# Learning What a Binder Needs to Hold an LprI-like Domain

The target is the lysozyme inhibitor LprI-like N-terminal domain-containing protein from Caballeronia glebae.

Target sequence: MFKMTIACIFVSCFLSGWASAASMCSSSITKNLESCAKSNFELADQGLNKRYREVASRLSEGDRSLLVAAQREWVRHKERTCQEAYESALPGQEAEIDRWTCLDQMTRTRTSELNYIDSGMGGDGFFRAVDIISRYYEHGDRNRFISKLVADSTRDESRDWQEYVRDTCILSARQTHEEENTCIARQQFYRY

Starting binder, the first running best: MTDEEQIREFVEKLKADKSKPMKEFKGFTDEDFYEVAEFMVKNGLPLTKQEFVAAGREYKREKQ

This is the structural model for those sequences.
């Protein structure tokens, strides 16, 4: 009896770069959770840096300049956000865990955004979420939900956030032909 | 695993999660957590923290 060997081929492809073990932290010991969270971030950071270089290599000079600017603005935004996560947990011993978790999550979100900018693929989760949430909370009005997200982003007084969203969404609109407001709403929807 | 078991397990993980995004939901009752999680499963949103936070923010806005 032959079993399909297709699953073995897919498993081999799956091994080519995924660090799925990096997403699992379970321990009753705070120091172990901290070390695990730090390791998850370090793997996510390596993955982002690799993806960033790949995307940058495919862009025109002008679009690459936008990517560089957006990435620098995003780093400042990430550092501020995750410092706030650290400080809000003080004086608790989990403050470092909260900082590493914030850094890990934001870095994985940015990597997914770069994947979307490069290919136009991977946005399906956002659009499905928009459909579902607007059906229940906006009487089926997607544009009203999008507009609320954009308004929430615009009201944020963080300069790092505003500069990041502006530049990354100009780039995304150029690369994917999406409307800038759709991109702004997506950034706000997944905001840490 | 049933939807009810999946939701219960997910809600327990969320309630134990002390990360910054979950602090927005400190005022949630068990009913609030279950309402959002059941909405997510019923409509096919993945049971992840990020999708919960996004849906939960809209739930809060509607409730106010």
């Amino acid at each position: 009896m032959f079993k399909m060997t297709i699953a073995c081929i897919f498993v081999s492809c799956f091994l080519s770069g995924w660090a799925s073990a990096a997403s699992m932290c379970s321990s009753s010991i705070t120091k172990n959770l901290e070390s695990c969270a730090k390791s998850n971030f370090e793997l996510a950071d390596q993955g982002l840096n690799k993806r960033y270089r790949e995307v940058a290599s495919r862009l025109s000079e002008g679009d690459r300049s936008l990517l560089v600017a957006a990435q620098r603005e995003w780093v400042r935004h990430k550092e501020r956000t995750c410092q706030e996560a650290y400080e809000s947990a003080l004086p608790g011993q989990e403050a470092e865990i909260d900082r590493w978790t914030c850094l890990d999550q934001m870095t994985r979100t940015r990597t997914s955004e770069l994947n979307y900018i490069d290919s136009g693929m991977g946005g399906d989760g956002f659009f499905r979420a928009v459909d579902i949430i607007s059906r229940y909370y906006e009487h089926g009005d997607r544009n009203r939900f999008i507009s609320k997200l954009v308004a929430d982003s615009t009201r944020d007084e963080s300069r790092d956030w505003q500069e990041y969203v502006r530049d990354t969404c100009i780039l995304s609109a150029r690369q994917t032909h999406e409307e800038e407001n759709t991109c702004i709403a997506r950034q706000q929807f997944y905001r840490y | 695993m049933t939807d009810e078991e999946q939701i219960r397990e997910f809600v327990e993980k969320l309630k134990a999660d002390k990360s910054k995004p979950m602090k927005e939901f400190k005022g949630f009752t068990d009913e609030d957590f279950y309402e959002v999680a059941e909405f997510m499963v019923k409509n096919g949103l993945p049971l992840t923290k990020q999708e919960f936070v996004a849906a939960g923010r809209e739930y809060k806005r509607e409730k106010q």

Every structure and every binding outcome discussed here is computed from modelled complexes of binder and target; none has been measured.

## K20Y, R61A and E62R

Q: Do K20Y, in helix 2, and R61A and E62R, both in helix 4, strengthen how the binder is predicted to hold onto the target?

A: No, the predicted binding gets weaker, so the starting design stays the running best. In that design the binder's Lys20 lies against the target's Glu84 and Ala85 and forms a salt bridge with Glu84. Arg61 pairs with the target's Asp152, though it also sits near Arg155, a like charge. Glu62 rests on Tyr137. The model does not place the new side chains reliably. A likely reason for the drop is that Tyr and Ala carry no charge, so neither can replace the salt bridge lost at its position. The three replacements came together, so the blame cannot be divided.

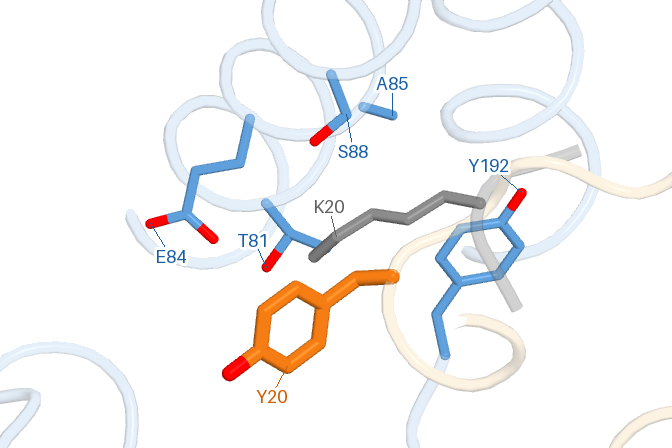
K20Y in close-up, with the old side chain in gray, the new one in orange, and the target's Thr81, Glu84, Ala85, Ser88 and Tyr192 in blue. Here and below, any dashes link polar atoms that lie close in one sampled model; the text follows the consensus of the predictions, so the two can differ.

## G44D

Q: I hope you don't mind my asking, but is G44D, in the loop between helices 3 and 4, predicted to reduce how well the binder holds onto the target?

A: Yes, the predicted hold is reduced, and the running best is unchanged. Gly44 has no side chain beyond a hydrogen and makes only slight contact with the target's Arg128. Asp brings a negative charge close to that positive one, which might have been expected to help. The modelled position of Asp44 is uncertain, and the contacts do not explain the loss.

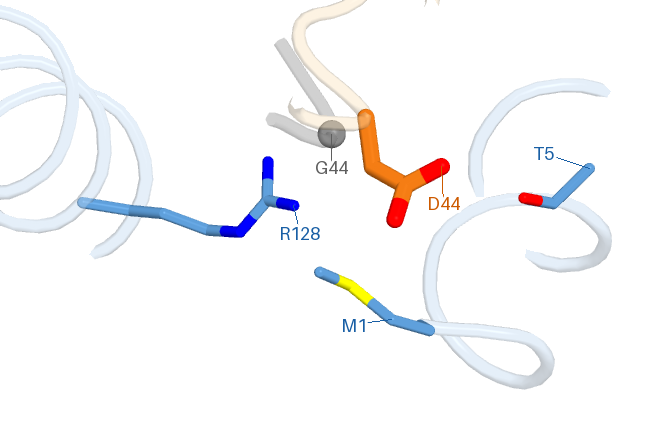
G44D in close-up, with the target's Met1, Thr5 and Arg128.

## Q50K, E58R and R61N

Q: Give me a call on Q50K, E58R and R61N, all in helix 4: keep, cut, or indifferent?

A: Cut; binding is predicted to be worse, and the starting design remains the running best. Gln50 hydrogen-bonds to the target's Thr109 and to the backbone of Tyr190, and also packs against Tyr190. Glu58 lies against Ile133, Tyr137 and Phe145, with the like charge of Glu138 nearby. Arg61 has its salt bridge with Asp152. None of the three new side chains has a dependable modelled position. One plausible cost is at position 61, where neutral Asn cannot keep a salt bridge with Asp152. The candidate tests all three replacements at once, so that remains only a possibility.

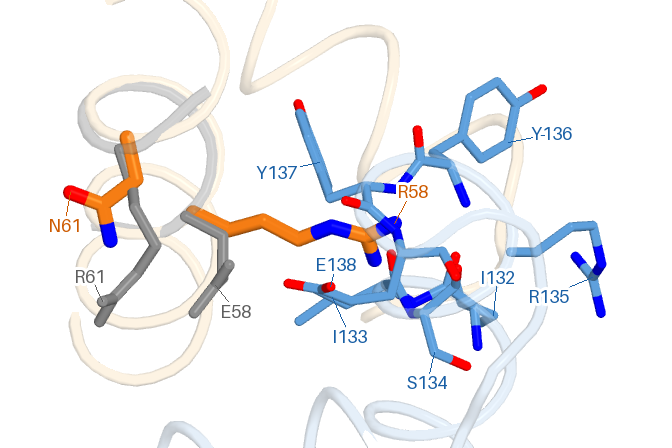
E58R and R61N, laid onto the earlier design's pose, with the target's Ile133, Tyr137 and Glu138 among the residues drawn.

## G44A

Q: What is G44A, a replacement in the same loop, predicted to do to binding?

A: Nothing notable; predicted binding holds steady, and the running best is kept. Ala44, like Gly44 before it, only grazes the target's Arg128. Elsewhere in the model, the binder's Lys49 now packs on Tyr192 and Glu58 forms a salt bridge with Lys148, yet these gains bring no clear overall improvement. Ala adds just one small, uncharged methyl group, which probably explains why so little changes.

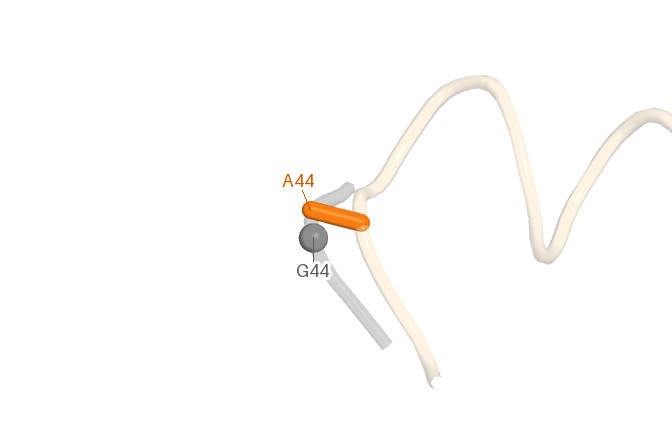
G44A in close-up, where no target residue is close enough to be drawn.

## N43F, E58D and Y59E

Q: Suppose someone swapped in N43F, at the end of helix 3, with E58D and Y59E in helix 4. Would that be a predicted upgrade for binding?

A: No, a large predicted downgrade, so the starting design still leads. Asn43 packs on the target's Ile132 and Tyr136, Glu58 covers Ile133, Tyr137 and Phe145, and Tyr59 rests on Tyr137. The model gives no trustworthy placement for their successors. At position 59, an aromatic ring gives way to a smaller, charged side chain, which may suit the face of Tyr137 less well. This candidate alone cannot show which replacement matters most.

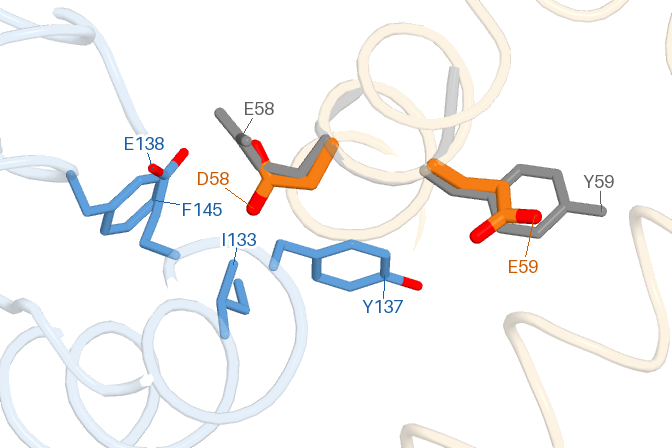
E58D and Y59E, laid onto the earlier design's pose, with the target's Ile133, Tyr137, Glu138 and Phe145.

## K18R

Q: Does K18R, in the loop before helix 2, strengthen how the binder is predicted to hold onto the target?

A: Yes, it is predicted to strengthen binding, and this candidate becomes the running best. Lys18 has only a marginal contact with the target's Asp98. Arg18 packs on Glu94 and forms a salt bridge with Asp98. Both side chains are positive, but Arg is larger, which probably helps it engage this acidic patch. The model also gains a hydrogen bond from the backbone of Asn43 to Arg128 and a salt bridge between Glu58 and Lys148.

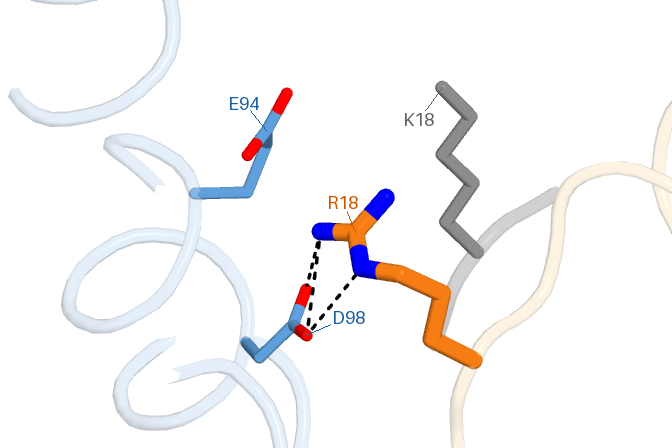
K18R in close-up, with the target's Glu94 and Asp98.

## R18L

Q: I hope you don't mind my asking, but is R18L, at that same loop position, predicted to reduce how well the binder holds onto the target?

A: Yes, the hold is predicted to be reduced, so Arg18 stays in the running best. Leu18 still packs on the target's Glu94, but the salt bridge with Asp98 is gone. Leu has no charge to offer two acidic residues, the likeliest reason for the loss. The binder's Ser19 also gives up its packing on Tyr192, and Asn43 its backbone hydrogen bond to Arg128.

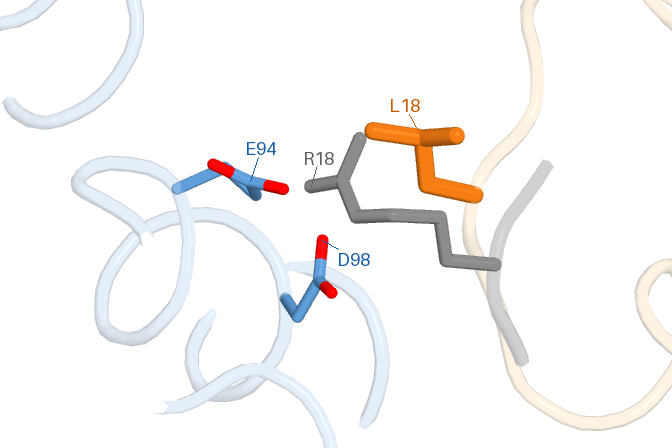
R18L in close-up, with the target's Glu94 and Asp98.

## K20E, K23H and F39L

Q: Give me a call on K20E and K23H, in helix 2, with F39L, in helix 3: keep, cut, or indifferent?

A: Cut; binding is predicted to be far worse, and the K18R design remains the running best. There, Lys20 lightly touches the target's Glu84, Lys23 hydrogen-bonds to Ser88, and Phe39 packs against Ile132, Tyr136 and Tyr137. The new side chains are not confidently placed. K20E would put a negative charge near the negative Glu84, a probable source of repulsion. F39L also removes an aromatic ring from a largely aromatic patch, and the candidate does not separate these effects.

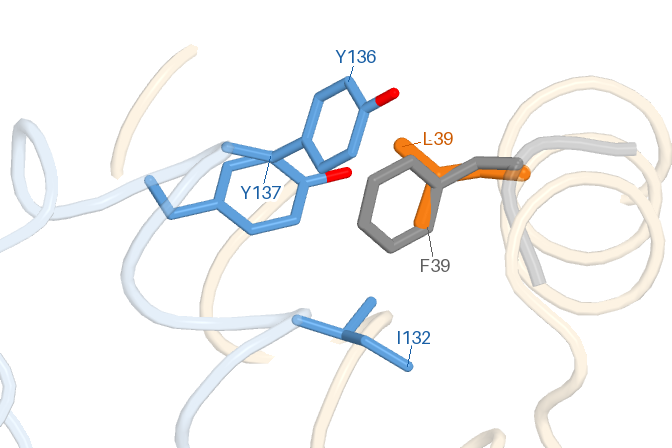
F39L in close-up, with the target's Ile132, Tyr136 and Tyr137.

## F39M, N43R and Y59W

Q: What are F39M and N43R, in helix 3, and Y59W, in helix 4, predicted to do to binding?

A: Together they are predicted to weaken it greatly, and the running best does not change. Met39 keeps the contacts with the target's Tyr136 and Tyr137 but loses Ile132. Asn43 packs on Ile132 and Tyr136, hydrogen-bonds to Tyr136, and bonds to Arg128 through its backbone; Arg43 keeps only the packing on Ile132. Trp59 does pack on Tyr137, which Tyr59 merely brushes. The added positive charge of Arg43, near the target's Arg128, may be unwelcome, but the three effects remain tangled.

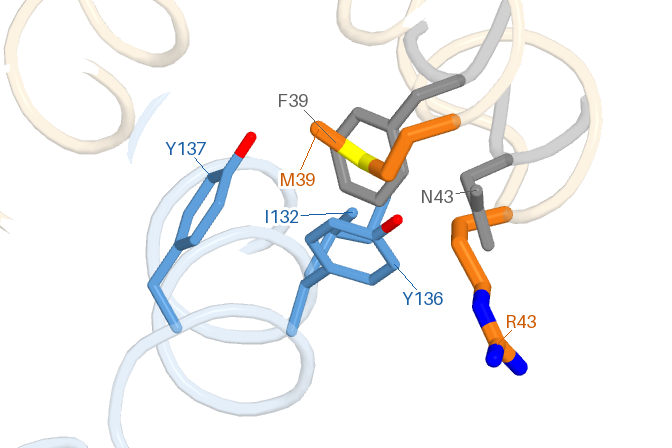
F39M and N43R in close-up, with the target's Ile132, Tyr136 and Tyr137.

## E58D

Q: Suppose someone swapped in E58D by itself, in helix 4. Would that be a predicted upgrade for binding?

A: No, it is a large predicted downgrade, and Glu58 stays in the running best. Glu58 packs on the target's Ile133, Tyr137 and Phe145 and forms a salt bridge with Lys148, despite the like charge of Glu138 nearby. Asp58 keeps Ile133 and Tyr137 but loses both Phe145 and Lys148. The charge is the same, so the shorter side chain is the likely problem. The backbone hydrogen bond from Asn43 to Arg128 disappears too. This single replacement shows that E58D is costly without N43F or Y59E beside it.

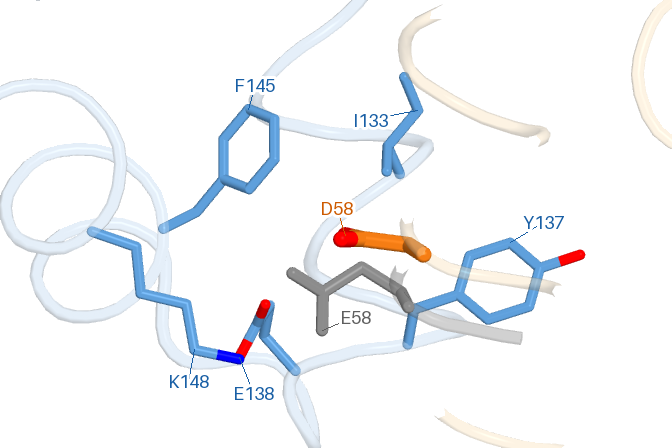
E58D in close-up, with the target's Ile133, Tyr137, Glu138, Phe145 and Lys148.

## R18M

Q: Does R18M, back in the loop before helix 2, strengthen how the binder is predicted to hold onto the target?

A: No, predicted binding gets far weaker, so Arg18 is retained. Met18 makes only faint contact with the target's Glu94 and Asp98, where Arg18 had packing and a salt bridge. Met is long but uncharged, so length alone is probably not enough here. The whole modelled pose also shifts, which makes it harder to assign the entire loss to this one contact.

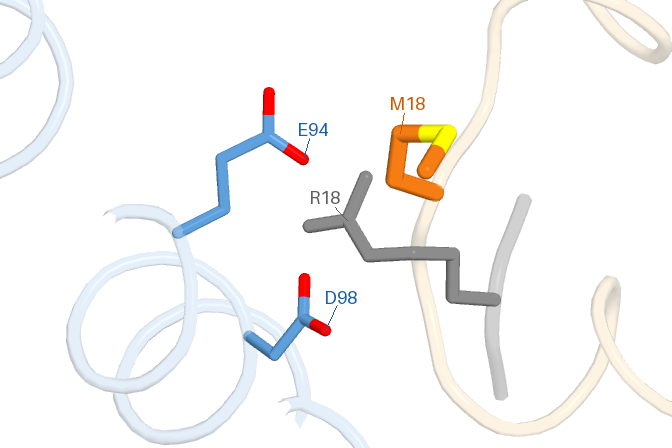
R18M in close-up, with the target's Glu94 and Asp98.

## P21F, Y59E and R61V

Q: I hope you don't mind my asking, but are P21F, in helix 2, and Y59E and R61V, in helix 4, predicted to reduce how well the binder holds onto the target?

A: Yes, the predicted hold is greatly reduced, and the running best stands. The contacts give little warning. Phe21 packs on the target's Tyr192, just as Pro21 does. Glu59 gains a hydrogen bond to Tyr137, which Tyr59 only skims. Val61 has no steady contact, but Arg61 in the running best merely sits near Lys148, a like charge. Arg18 even adds a salt bridge with Glu94. The contacts therefore do not explain the result, and the joint change does not identify a culprit.

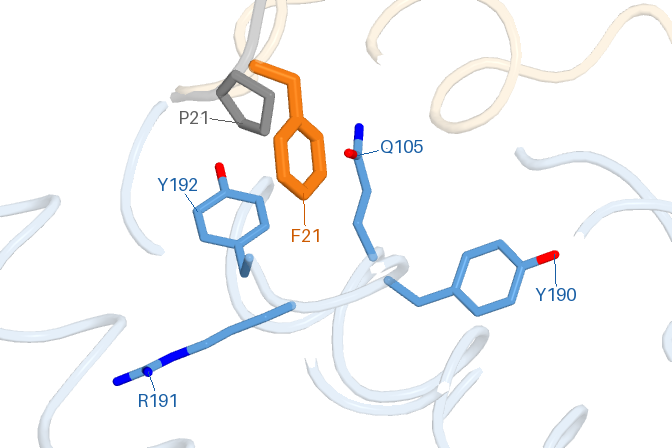
P21F, with the old binder laid onto the new pose and the target's Gln105, Tyr190, Arg191 and Tyr192 drawn.

## E51N

Q: Give me a call on E51N, in helix 4: keep, cut, or indifferent?

A: Keep; binding is predicted to improve, and this candidate becomes the running best. Glu51 packs on the target's Phe189. Asn51 has only light contact with Gly125, Ala129, Ile133 and Phe189. Those neighbors are nonpolar, so a neutral side chain probably fits better than a charged one. Nearby, the binder's Leu45 and Ala55 now pack on Ile133, and Pro46 on Arg128, although Asn43 loses its backbone hydrogen bond to Arg128.

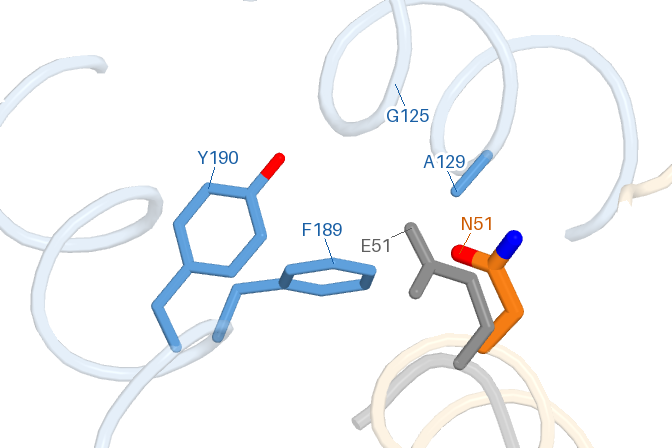
E51N in close-up, with the target's Gly125, Ala129, Phe189 and Tyr190.

## L45V, A55P and E62Q

Q: What are L45V, in the loop before helix 4, and A55P and E62Q, within that helix, predicted to do to binding?

A: They are predicted to weaken it greatly, so the running best keeps all three original residues. Leu45 packs on the target's Ala129, Ile132 and Ile133, Ala55 on Ile133, and Glu62 on Tyr137. The replacements' positions are poorly defined in the model. Pro is generally a poor fit inside a helix, so A55P may disturb the helix that carries much of the interface. That is an inference about one member of a trio, not a verdict on it.

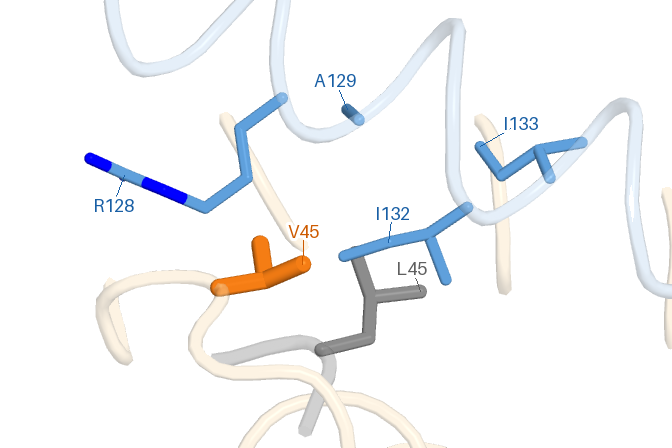
L45V in close-up, with the target's Arg128, Ala129, Ile132 and Ile133.

## E35K, M40L and P46A

Q: Suppose someone swapped in E35K and M40L, in helix 3, with P46A, in the loop that follows. Would that be a predicted upgrade for binding?

A: Yes, a predicted upgrade, and all three replacements enter the running best. Positions 35 and 40 have no steady contact with the target before or after. Ala46 loses the packing that Pro46 had on Arg128, but Leu45 now packs there. Gln50 gains a hydrogen bond to the backbone of Tyr192, and Val53 packs on the same residue. Lys23 loses its hydrogen bond to Ser88. The contacts do not show how the replacements produce these changes, or which of them helps.

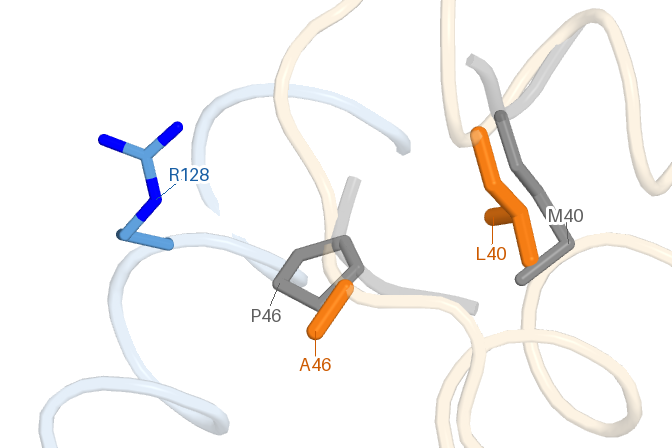
P46A and M40L in close-up, with the target's Arg128.

## Q50L

Q: Does Q50L, in helix 4, strengthen how the binder is predicted to hold onto the target?

A: No, predicted binding gets far weaker, and Gln50 stays. Gln50 packs on the target's Phe189, Tyr190 and Tyr192 and hydrogen-bonds to the backbone of Tyr192. Leu50 packs only on Tyr190. Its side chain cannot form hydrogen bonds, a likely part of the cost. Leu45 and Ala55 also lose Ile133, and Val53 loses Tyr192. New packing by Arg18 on Asp98, and by Ser19 and Lys20 on Tyr192, does not make up the difference.

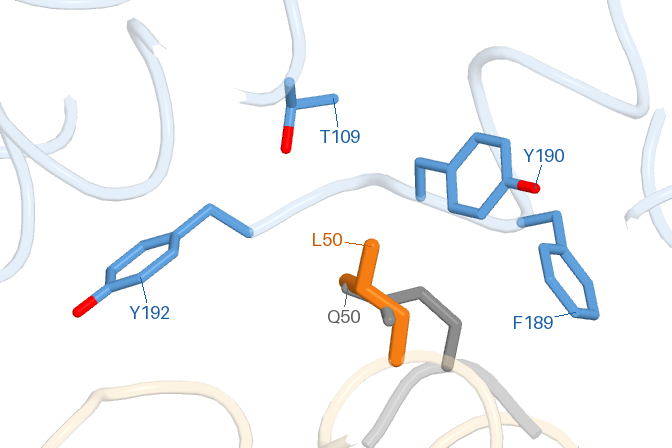
Q50L in close-up, with the target's Thr109, Phe189, Tyr190 and Tyr192.

## L45P

Q: I hope you don't mind my asking, but is L45P, in the loop before helix 4, predicted to reduce how well the binder holds onto the target?

A: Yes, the predicted hold is greatly reduced, and Leu45 remains. Leu45 packs on the target's Arg128, Ala129, Ile132 and Ile133; Pro45 reaches only Ile132. Pro's compact ring probably fills this greasy patch less well than Leu's side chain. Gln50 loses Phe189 and its hydrogen bond to the backbone of Tyr192, and Val53 loses Tyr192. Lys49 gains a hydrogen bond to Gln105, while Arg18 and Ser19 gain packing, but the predicted balance is still poor.

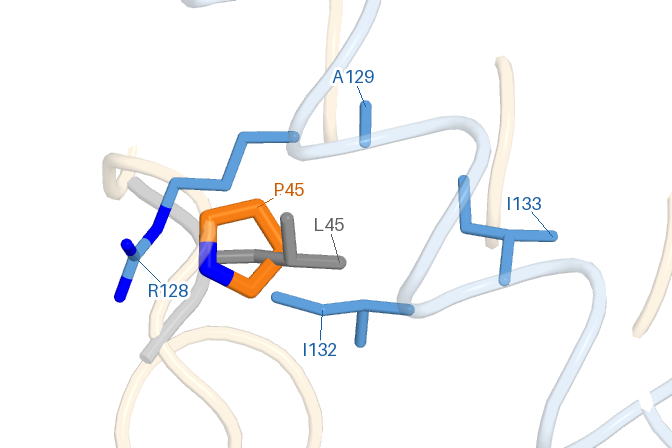
L45P in close-up, with the target's Arg128, Ala129, Ile132 and Ile133.

## The Final Design

The overall best is the running best that carries K18R, E51N, E35K, M40L and P46A. It is predicted to bind far better than the starting design.

Final binder: MTDEEQIREFVEKLKADRSKPMKEFKGFTDEDFYKVAEFLVKNGLALTKQNFVAAGREYKREKQ

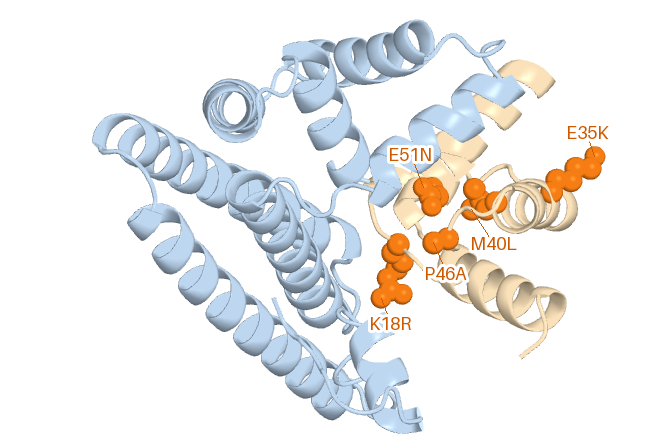
The whole final complex, with the target in pale blue, the binder in pale orange, and the side chains that differ from the start as orange spheres.

## What This Target Wants from a Binder

The predictions favor a binder that meets a nonpolar and aromatic surface with well-fitted side chains and places charges where the target has opposite ones.

At position 18, they favor Arg beside the target's Glu94 and Asp98. Lys ranks lower, and uncharged Leu and Met lose ground when tested alone. At position 58, Glu is favored for packing near Tyr137 and Phe145 while pairing with Lys148; Asp alone is far worse, and Arg fares poorly in a group.

Position 45 calls for Leu against Ala129, Ile132 and Ile133. Pro alone is far worse, and Val appears only in a losing trio. Position 50 calls for Gln, which combines packing with a hydrogen bond near the target's C-terminal end. Leu alone is far worse, and Lys is tested only in company. Position 51 favors neutral Asn over Glu, while position 44 tolerates Gly or Ala but not Asp.

Other lessons are softer. Phe39 and Asn43 look worth keeping, but their replacements were always tested in groups. The same caution covers Lys20, Tyr59, Arg61 and Glu62. E35K, M40L and P46A help as a set, with no way to divide the credit.

What the predictions advise against is shortening Glu58, removing the charge at position 18, or putting Pro at position 45. They also warn against judging a candidate by one new contact: several gain contacts and are still predicted to bind far worse.